# Reading an antibody interface with ribosome-binding factor A

The target, ribosome-binding factor A from Herpetosiphonaceae: MAKNKRVEQVAEEIKTILSNAIQFEIQDPRLGFVTLTSVNVSPDLYHANINVSVMGDDTARKDSLATLDRAKGFLRRELGQQMKLRAVPELHFHLDVTIDTRQYMDTLFNQVDEERRVNPPKLDDE

The starting antibody Fv: VH: QVQLVQSGAEVKKPGASVKVSCKAFGYTFTDAYIHWVRQAPGQGLEWVGWINGYNGGTRYAQKFQGRVTMTRDTSISTAYMELSRLRSDDTAVYYCARSDFDGGPGLLDYWGQGTMVTVSS VL: DIQMTQSPSSVSASVGDRVTIACQASQSISKYLNWYQQRPGKAPQLLIYKASNLLSGVPSRFSGSGSGTDFTLTINSLQPEDFATYYCQQTQSNPLTFGGGTKLEIK

Here is the predicted structure of the unmutated complex.
Amino acid sequence: MAKNKRVEQVAEEIKTILSNAIQFEIQDPRLGFVTLTSVNVSPDLYHANINVSVMGDDTARKDSLATLDRAKGFLRRELGQQMKLRAVPELHFHLDVTIDTRQYMDTLFNQVDEERRVNPPKLDDE
Amino acid sequence: QVQLVQSGAEVKKPGASVKVSCKAFGYTFTDAYIHWVRQAPGQGLEWVGWINGYNGGTRYAQKFQGRVTMTRDTSISTAYMELSRLRSDDTAVYYCARSDFDGGPGLLDYWGQGTMVTVSS
Amino acid sequence: DIQMTQSPSSVSASVGDRVTIACQASQSISKYLNWYQQRPGKAPQLLIYKASNLLSGVPSRFSGSGSGTDFTLTINSLQPEDFATYYCQQTQSNPLTFGGGTKLEIK
Repeated sequence: MAKNKRVEQVAEEIKTILSNAIQFEIQDPRLGFVTLTSVNVSPDLYHANINVSVMGDDTARKDSLATLDRAKGFLRRELGQQMKLRAVPELHFHLDVTIDTRQYMDTLFNQVDEERRVNPPKLDDE
Repeated sequence: QVQLVQSGAEVKKPGASVKVSCKAFGYTFTDAYIHWVRQAPGQGLEWVGWINGYNGGTRYAQKFQGRVTMTRDTSISTAYMELSRLRSDDTAVYYCARSDFDGGPGLLDYWGQGTMVTVSS
Repeated sequence: DIQMTQSPSSVSASVGDRVTIACQASQSISKYLNWYQQRPGKAPQLLIYKASNLLSGVPSRFSGSGSGTDFTLTINSLQPEDFATYYCQQTQSNPLTFGGGTKLEIK
């Protein structure tokens, strides 16, 4: 219980720090419009899995993930400067497929309805 | 390891133009901005503008808008600043400085040696 | 444009002294303030970024603090190599702007 609470607190702090650094401090034009949707930290605090949502098409998603991977060193330095950790966790960036799943489910719901024979709006096909 | 090497001193007459070069070594030129900052003799630092090494986009201080043009040649990792319609108060040392895309905005971590531009009749 | 007001414009001090230099922004710049040292005849060199982070290799006698509009650079136990001009710089927004400088002279 106390260990889970600390892992959750570390994960939330990581999410806050990295969201701020990604929004305001990475100046790479290859980075798209990125949102951190969740952070999960291993119980030993050595690994952080970071789920990201990227606005746009598959090219924007690939370019943004590559940019985040290039910036890992900088992002880990930000964590080390702002958090009191014995070791800064390794960062693993993944696309958050939850948004794609929601859009897929919306498409299925539109297909079932009387109006479902009309193609649903594509809200994230940019 | 990172190094910025600028072109040599220039003496110009009022009304002329000057083009200063800044060659980058020791990093990927397209992963950073090059900023230009000038310093008149005995005076403080004045930001002129930046050029994006990746896409060539620029931003200039309002004071220089219309008189300054920044360009780059990625094949030789070189940035250029051209200042036109020179006047005597443009006499200054002109520095280039790097701002890595991943260092926070406007962080000028490596500077060139400076290029003295003297504008006199 | 964000104006940066730096004080004092000059200070005379002795080796071993503690010196504090102030920098004030005309509007909030959060923590986006850098400090540079410029020795005579040389280009500026970055000392401190984001108000309080020392660049690698900068002696620990240098420290920075502040957020919002009011920032300070402190040099504890001055050394002969510290006699130089110091500039603050905001990076919150374009155009980037510098303070007017503080010349630190040996007494």

The site combines a target loop, Glu25 to Arg30, with a helical surface bearing Ala71, Phe74, Glu78 and Gln81. Numbering runs sequentially along each chain and follows no antibody scheme. All structures and binding changes here are computed predictions, untested by experiment.

## Heavy-chain contacts around target Gln27

Mutant 1 carries heavy-chain p.Thr30Val and p.Tyr33Asn. In CDR-H1, Thr30 grazes target Arg30 and Tyr33 rests against target Gln27. True or false: this mutant is predicted to outperform the starting design?

Result: True, by a wide margin, and both mutations are kept. The Val30 backbone hydrogen-bonds to Arg30, and Asn33 to Gln27. Heavy-chain Asn52 now meets target Pro29, and heavy-chain Asp102 no longer sits near the like-charged target Asp28. A small amide may suit Gln27 better than a ring, but neither mutation is tested alone.

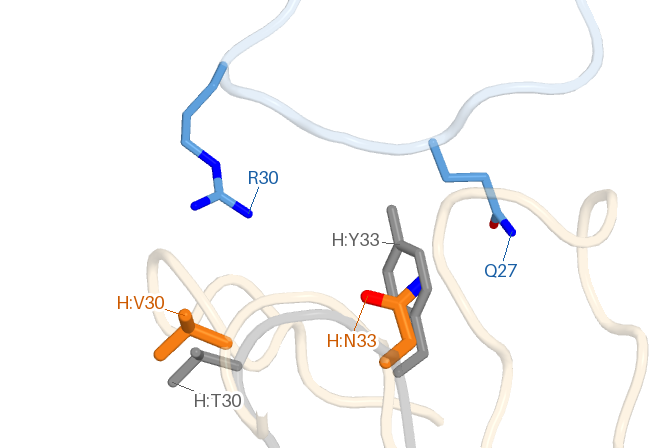
Heavy-chain p.Tyr33Asn and p.Thr30Val with target Gln27 and Arg30; old side chains are gray, new ones orange and target residues blue. The close-ups each come from a single predicted structure, whose polar contacts are dashed; the text follows the consensus of the predictions, so the two can differ.

Heavy-chain Phe101, in CDR-H3, lies along target Gln27, Asp28 and Pro29 and shares a backbone hydrogen bond with Gln27. If mutant 2 carries p.Phe101Ile, does predicted binding strengthen?

Result: No, it is predicted to weaken sharply, with no reliable pose. A branched side chain probably cannot cover this loop as the flat ring does.

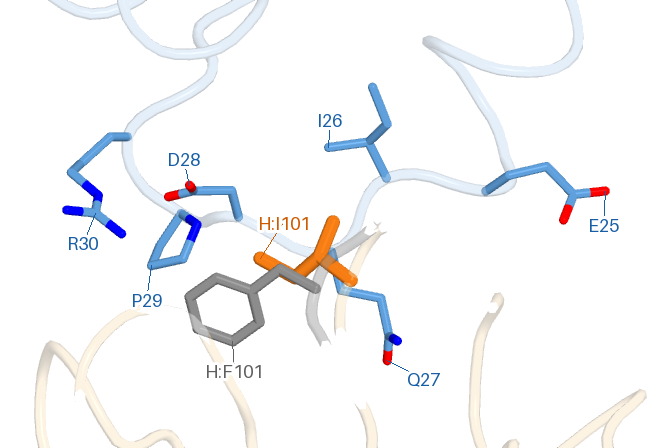
Heavy-chain p.Phe101Ile, superimposed, with target Glu25 through Arg30.

Mutant 3 combines heavy-chain p.Asn33Tyr and p.Pro105Asn. Asn33 hydrogen-bonds to target Gln27, which Pro105 of CDR-H3 also presses against. How would you characterise the outcome?

Result: Predicted binding is greatly impaired, and the antibody's placement is uncertain. Disturbing either partner of Gln27 could be responsible.

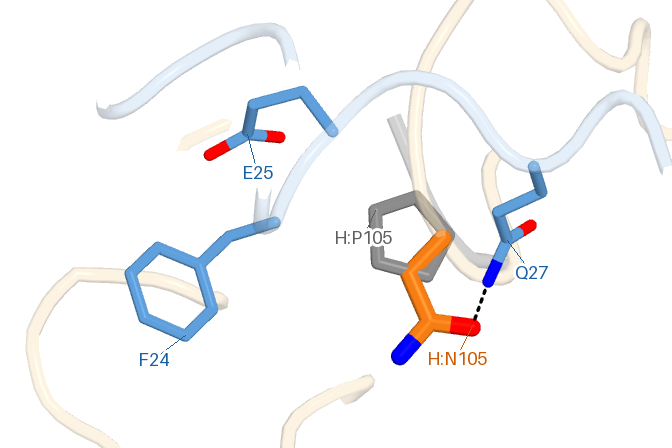
Heavy-chain p.Pro105Asn with target Phe24, Glu25 and Gln27.

## The loop's charged residues and their neighbours

Mutant 4 carries heavy-chain p.Asp31Asn and p.Gly104Pro. Asp31, in CDR-H1, forms a salt bridge with target Arg30 but lies near the negative target Asp28. The Gly104 backbone, in CDR-H3, hydrogen-bonds to target Gln27. True or false: this mutant is predicted to beat the best design so far?

Result: True, and both mutations carry forward. Asn31 hydrogen-bonds to Arg30, while Pro104 only brushes the target. The pose shifts, and the heavy-chain Gly103 backbone gains hydrogen bonds to target Glu25 and Gln27. Heavy-chain Asn52 loses its packing against target Pro29, and light-chain Tyr32 its hydrogen bond to Glu25. The gain may reflect less charge repulsion, a stiffer CDR-H3, or both.

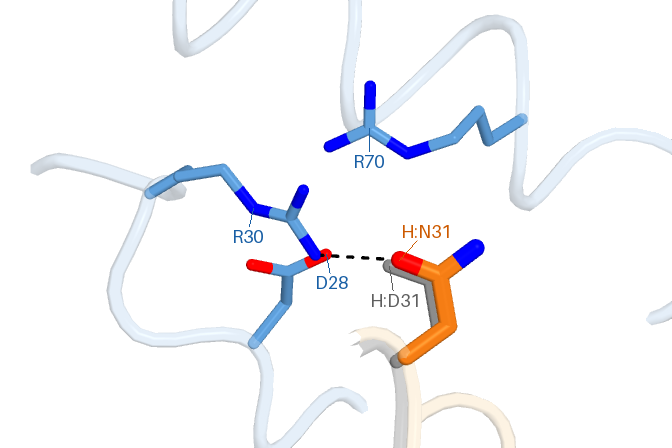
Heavy-chain p.Asp31Asn, superimposed, with target Asp28, Arg30 and Arg70.

Heavy-chain Gly103 now holds target Glu25 and Gln27, while light-chain Tyr32, in CDR-L1, contacts target Asn119 and Pro120. If mutant 5 carries heavy-chain p.Gly103Leu and light-chain p.Tyr32Val, does modelled binding get stronger?

Result: No, modelled binding becomes much weaker, and no dependable pose emerges. Leucine may distort a backbone shape that glycine allows, or valine may be too short to replace tyrosine.

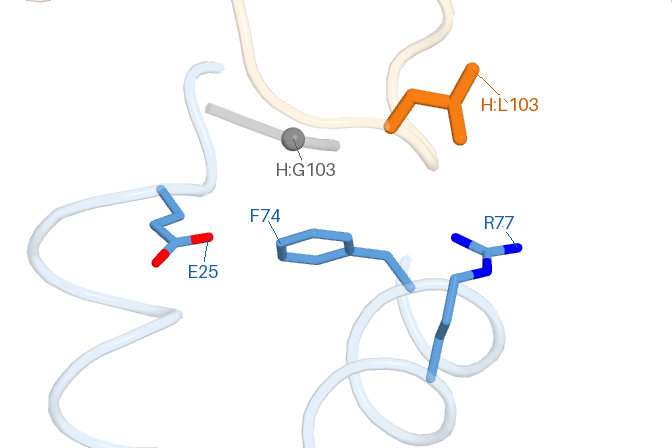
Heavy-chain p.Gly103Leu with target Glu25, Phe74 and Arg77.

Mutant 6 pairs heavy-chain p.Tyr54Ile with light-chain p.Lys50Asn. Tyr54, in CDR-H2, covers target Pro29 and Arg30. Lys50, in CDR-L2, forms salt bridges with target Glu25 and Glu78. What outcome do you expect?

Result: Predicted binding is severely impaired, leaving the new contacts unknown. Neutral asparagine cannot form salt bridges and isoleucine has no aromatic face, so either loss could matter.

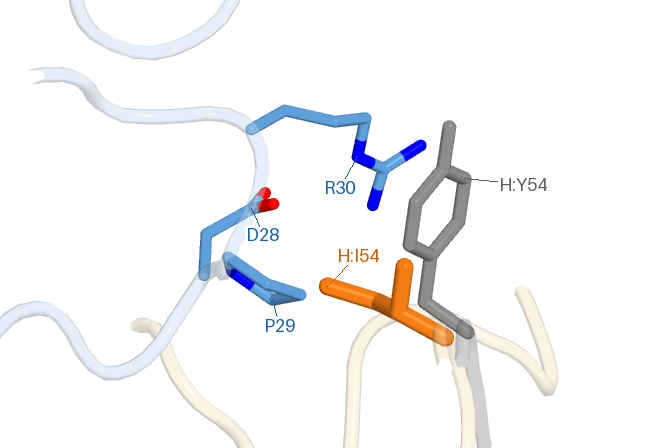
Heavy-chain p.Tyr54Ile, superimposed, with target Asp28, Pro29 and Arg30.

Mutant 7 carries heavy-chain p.Phe101Lys and light-chain p.Ser30Trp. Phe101 spans target Gln27 to Pro29, while Ser30, in CDR-L1, just reaches target Lys122. True or false: the pair is predicted to improve on the best design so far?

Result: False, it falls far behind, without a trustworthy pose. Flexible, charged lysine is probably a poor substitute for the ring, though the bulky tryptophan may contribute.

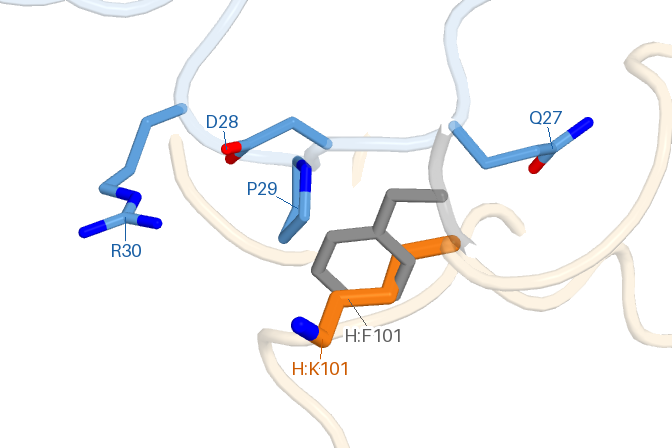
Heavy-chain p.Phe101Lys with target Gln27 through Arg30.

## CDR-H2 and target Pro29

Heavy-chain Asn31 hydrogen-bonds to target Arg30, and heavy-chain Asn52 skims target Gln27 and Pro29. If mutant 8 carries p.Asn31His and p.Asn52Asp, is tighter binding expected?

Result: No, much weaker binding is expected, and the pose is unresolved. Aspartate adds negative charge near an already acidic loop, which may repel it, and histidine may fit poorly beside Arg30.

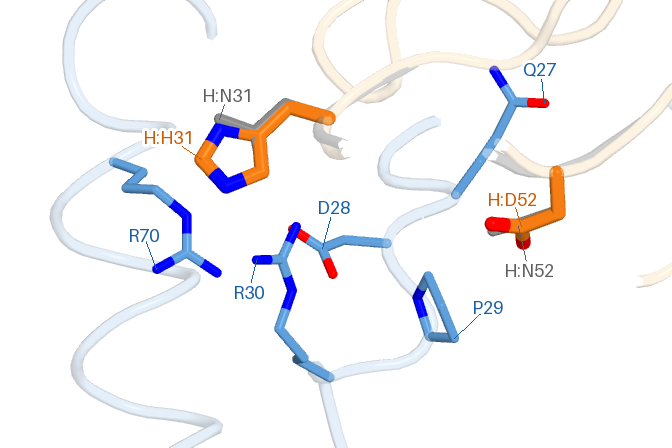
Heavy-chain p.Asn31His and p.Asn52Asp, superimposed, with target Gln27 through Arg30 and Arg70.

Mutant 9 combines heavy-chain p.Asn55Val and light-chain p.Ser28Asp. Asn55 lightly touches target Pro29, and Ser28, in CDR-L1, has no consistent target partner. How would you describe the effect?

Result: Computed binding is greatly impaired, with no convincing pose. These sparse contacts do not explain the loss.

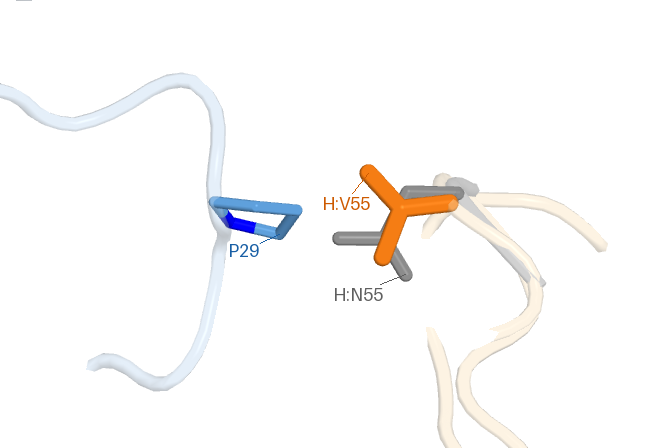
Heavy-chain p.Asn55Val, superimposed, with target Pro29.

## Side chains facing target Gln27 and Asn119

Mutant 10 carries only heavy-chain p.Asn33Tyr, replacing a hydrogen-bond partner of target Gln27. True or false: it is predicted to outperform the best design so far?

Result: False, it underperforms heavily and cannot be placed reliably. With the mutation isolated, asparagine is clearly preferred in this background, plausibly because its compact amide pairs with glutamine.

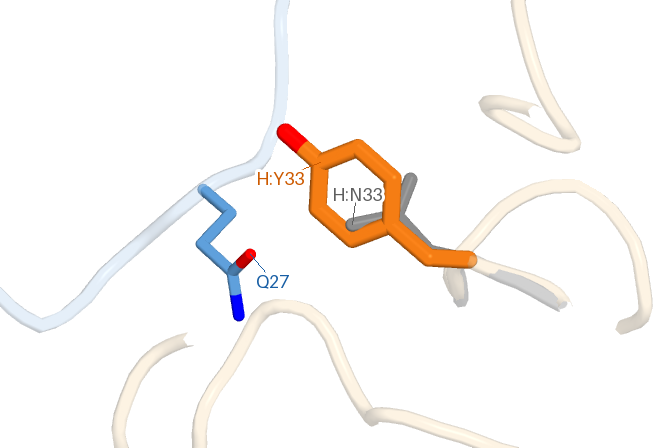
Heavy-chain p.Asn33Tyr, superimposed, with target Gln27.

The heavy-chain Val30 backbone bonds to target Arg30, and heavy-chain Phe101 lies against target Gln27 to Pro29. If mutant 11 carries p.Val30Gln and p.Phe101His, does predicted binding strengthen?

Result: No, predicted binding drops steeply, and the pose is in doubt. Like isoleucine and lysine, histidine lacks phenylalanine's broad nonpolar face, a likely cause, although Gln30 may share the blame.

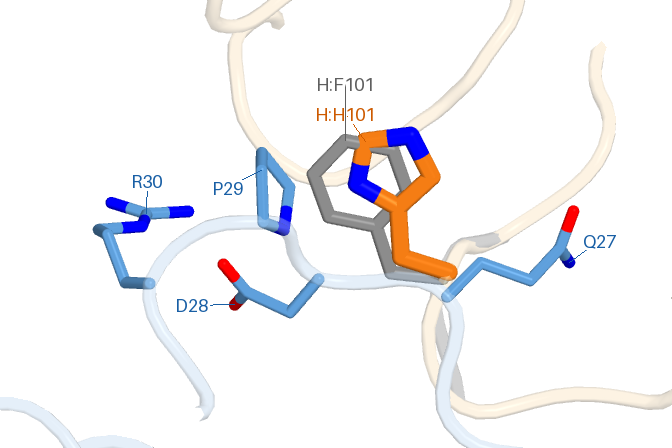
Heavy-chain p.Phe101His, superimposed, with target Gln27 through Arg30.

Mutant 12 pairs heavy-chain p.Ser99Gly with light-chain p.Thr91Ile. Ser99, in CDR-H3, grazes target Gln27, while Thr91, in CDR-L3, hydrogen-bonds to target Asn119. How would you characterise the outcome?

Result: Modelled binding is badly impaired, with no settled arrangement. Glycine may loosen CDR-H3, or the loss of threonine's hydroxyl may cost a hydrogen bond.

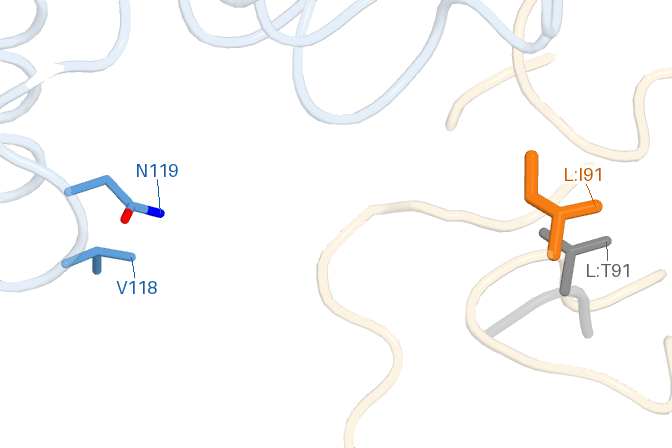
Light-chain p.Thr91Ile with target Val118 and Asn119.

Mutant 13 carries heavy-chain p.Asn33His, changing the residue that hydrogen-bonds to target Gln27. True or false: it is predicted to surpass the best design so far?

Result: False, it ranks far lower and yields no credible pose. Histidine and tyrosine can both form hydrogen bonds, so their poor showing suggests that size and geometry matter here.

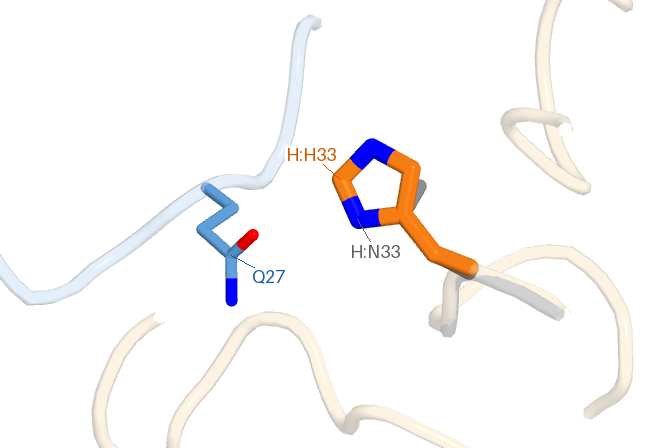
Heavy-chain p.Asn33His, superimposed, with target Gln27.

## The helical surface

Heavy-chain Asp102, in CDR-H3, sits against target Ala71 and Phe74. If mutant 14 carries p.Asp102Ile, does predicted binding get stronger?

Result: Yes, it is predicted to strengthen, and the mutation is kept. Ile102 contacts Ala71 and Phe74 and also reaches target Arg70. A hydrocarbon side chain probably suits this largely nonpolar patch better than a carboxylate, which is costly to strip of water. The pose shifts, returning light-chain Tyr32 to target Glu25, while heavy-chain Asn33, Asp100 and Gly103 lose their hydrogen bonds to target Gln27.

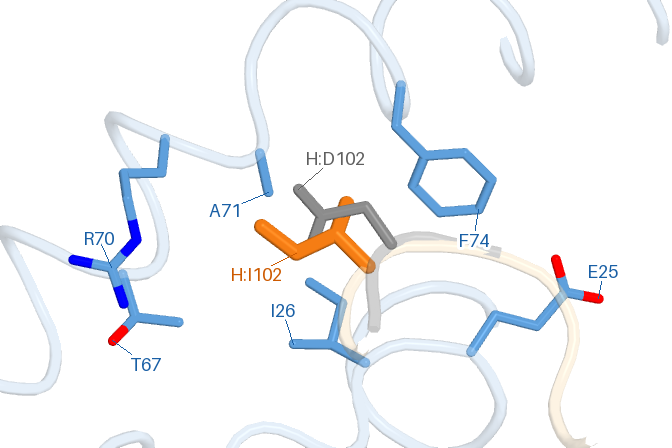
Heavy-chain p.Asp102Ile with target Glu25, Ile26, Thr67, Arg70, Ala71 and Phe74.

## What the target wants

Mutant 14 is the best overall, predicted to bind far better than the start. It carries heavy-chain p.Thr30Val, p.Asp31Asn, p.Tyr33Asn, p.Asp102Ile and p.Gly104Pro.

Its sequence: VH: QVQLVQSGAEVKKPGASVKVSCKAFGYTFVNANIHWVRQAPGQGLEWVGWINGYNGGTRYAQKFQGRVTMTRDTSISTAYMELSRLRSDDTAVYYCARSDFIGPPGLLDYWGQGTMVTVSS VL: DIQMTQSPSSVSASVGDRVTIACQASQSISKYLNWYQQRPGKAPQLLIYKASNLLSGVPSRFSGSGSGTDFTLTINSLQPEDFATYYCQQTQSNPLTFGGGTKLEIK

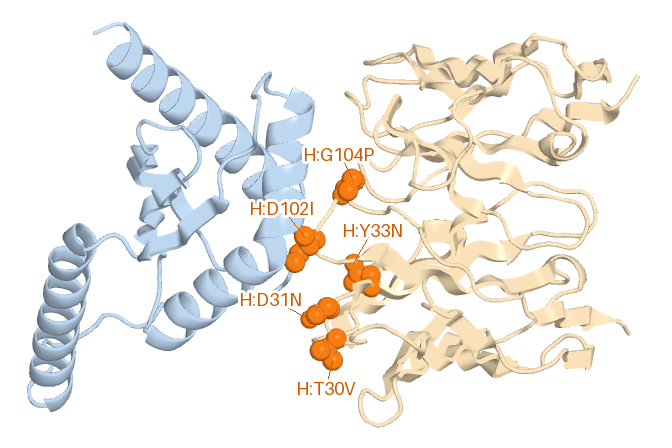
The whole final complex, with the target pale blue, the antibody pale orange and side chains that differ from the start as orange spheres.

On the heavy chain, the predictions favor phenylalanine at 101 against the target loop, nonpolar isoleucine at 102 against the helix, and compact asparagine at 33. Single mutations support each preference, although Asn33 is tested only before the shift that removes its bond to target Gln27.

Other preferences rest on paired mutations and modelled contacts. Heavy-chain Val30 and neutral Asn31 hydrogen-bond to target Arg30, aromatic heavy-chain Tyr54 covers target Pro29 and Arg30, and heavy-chain Gly103 pairs with the backbone of target Glu25. Light-chain Lys50 offers a positive charge to target Glu25 and Glu78, and light-chain Tyr32 also bonds to Glu25. Light-chain Asn53, never varied, bonds to target Gln81.

The predictions argue against rings at heavy-chain 33, replacing heavy-chain Phe101, and leaving a carboxylate on the nonpolar helical patch. More tentatively, they disfavor bulk at heavy-chain 103 and negative charge near target Asp28.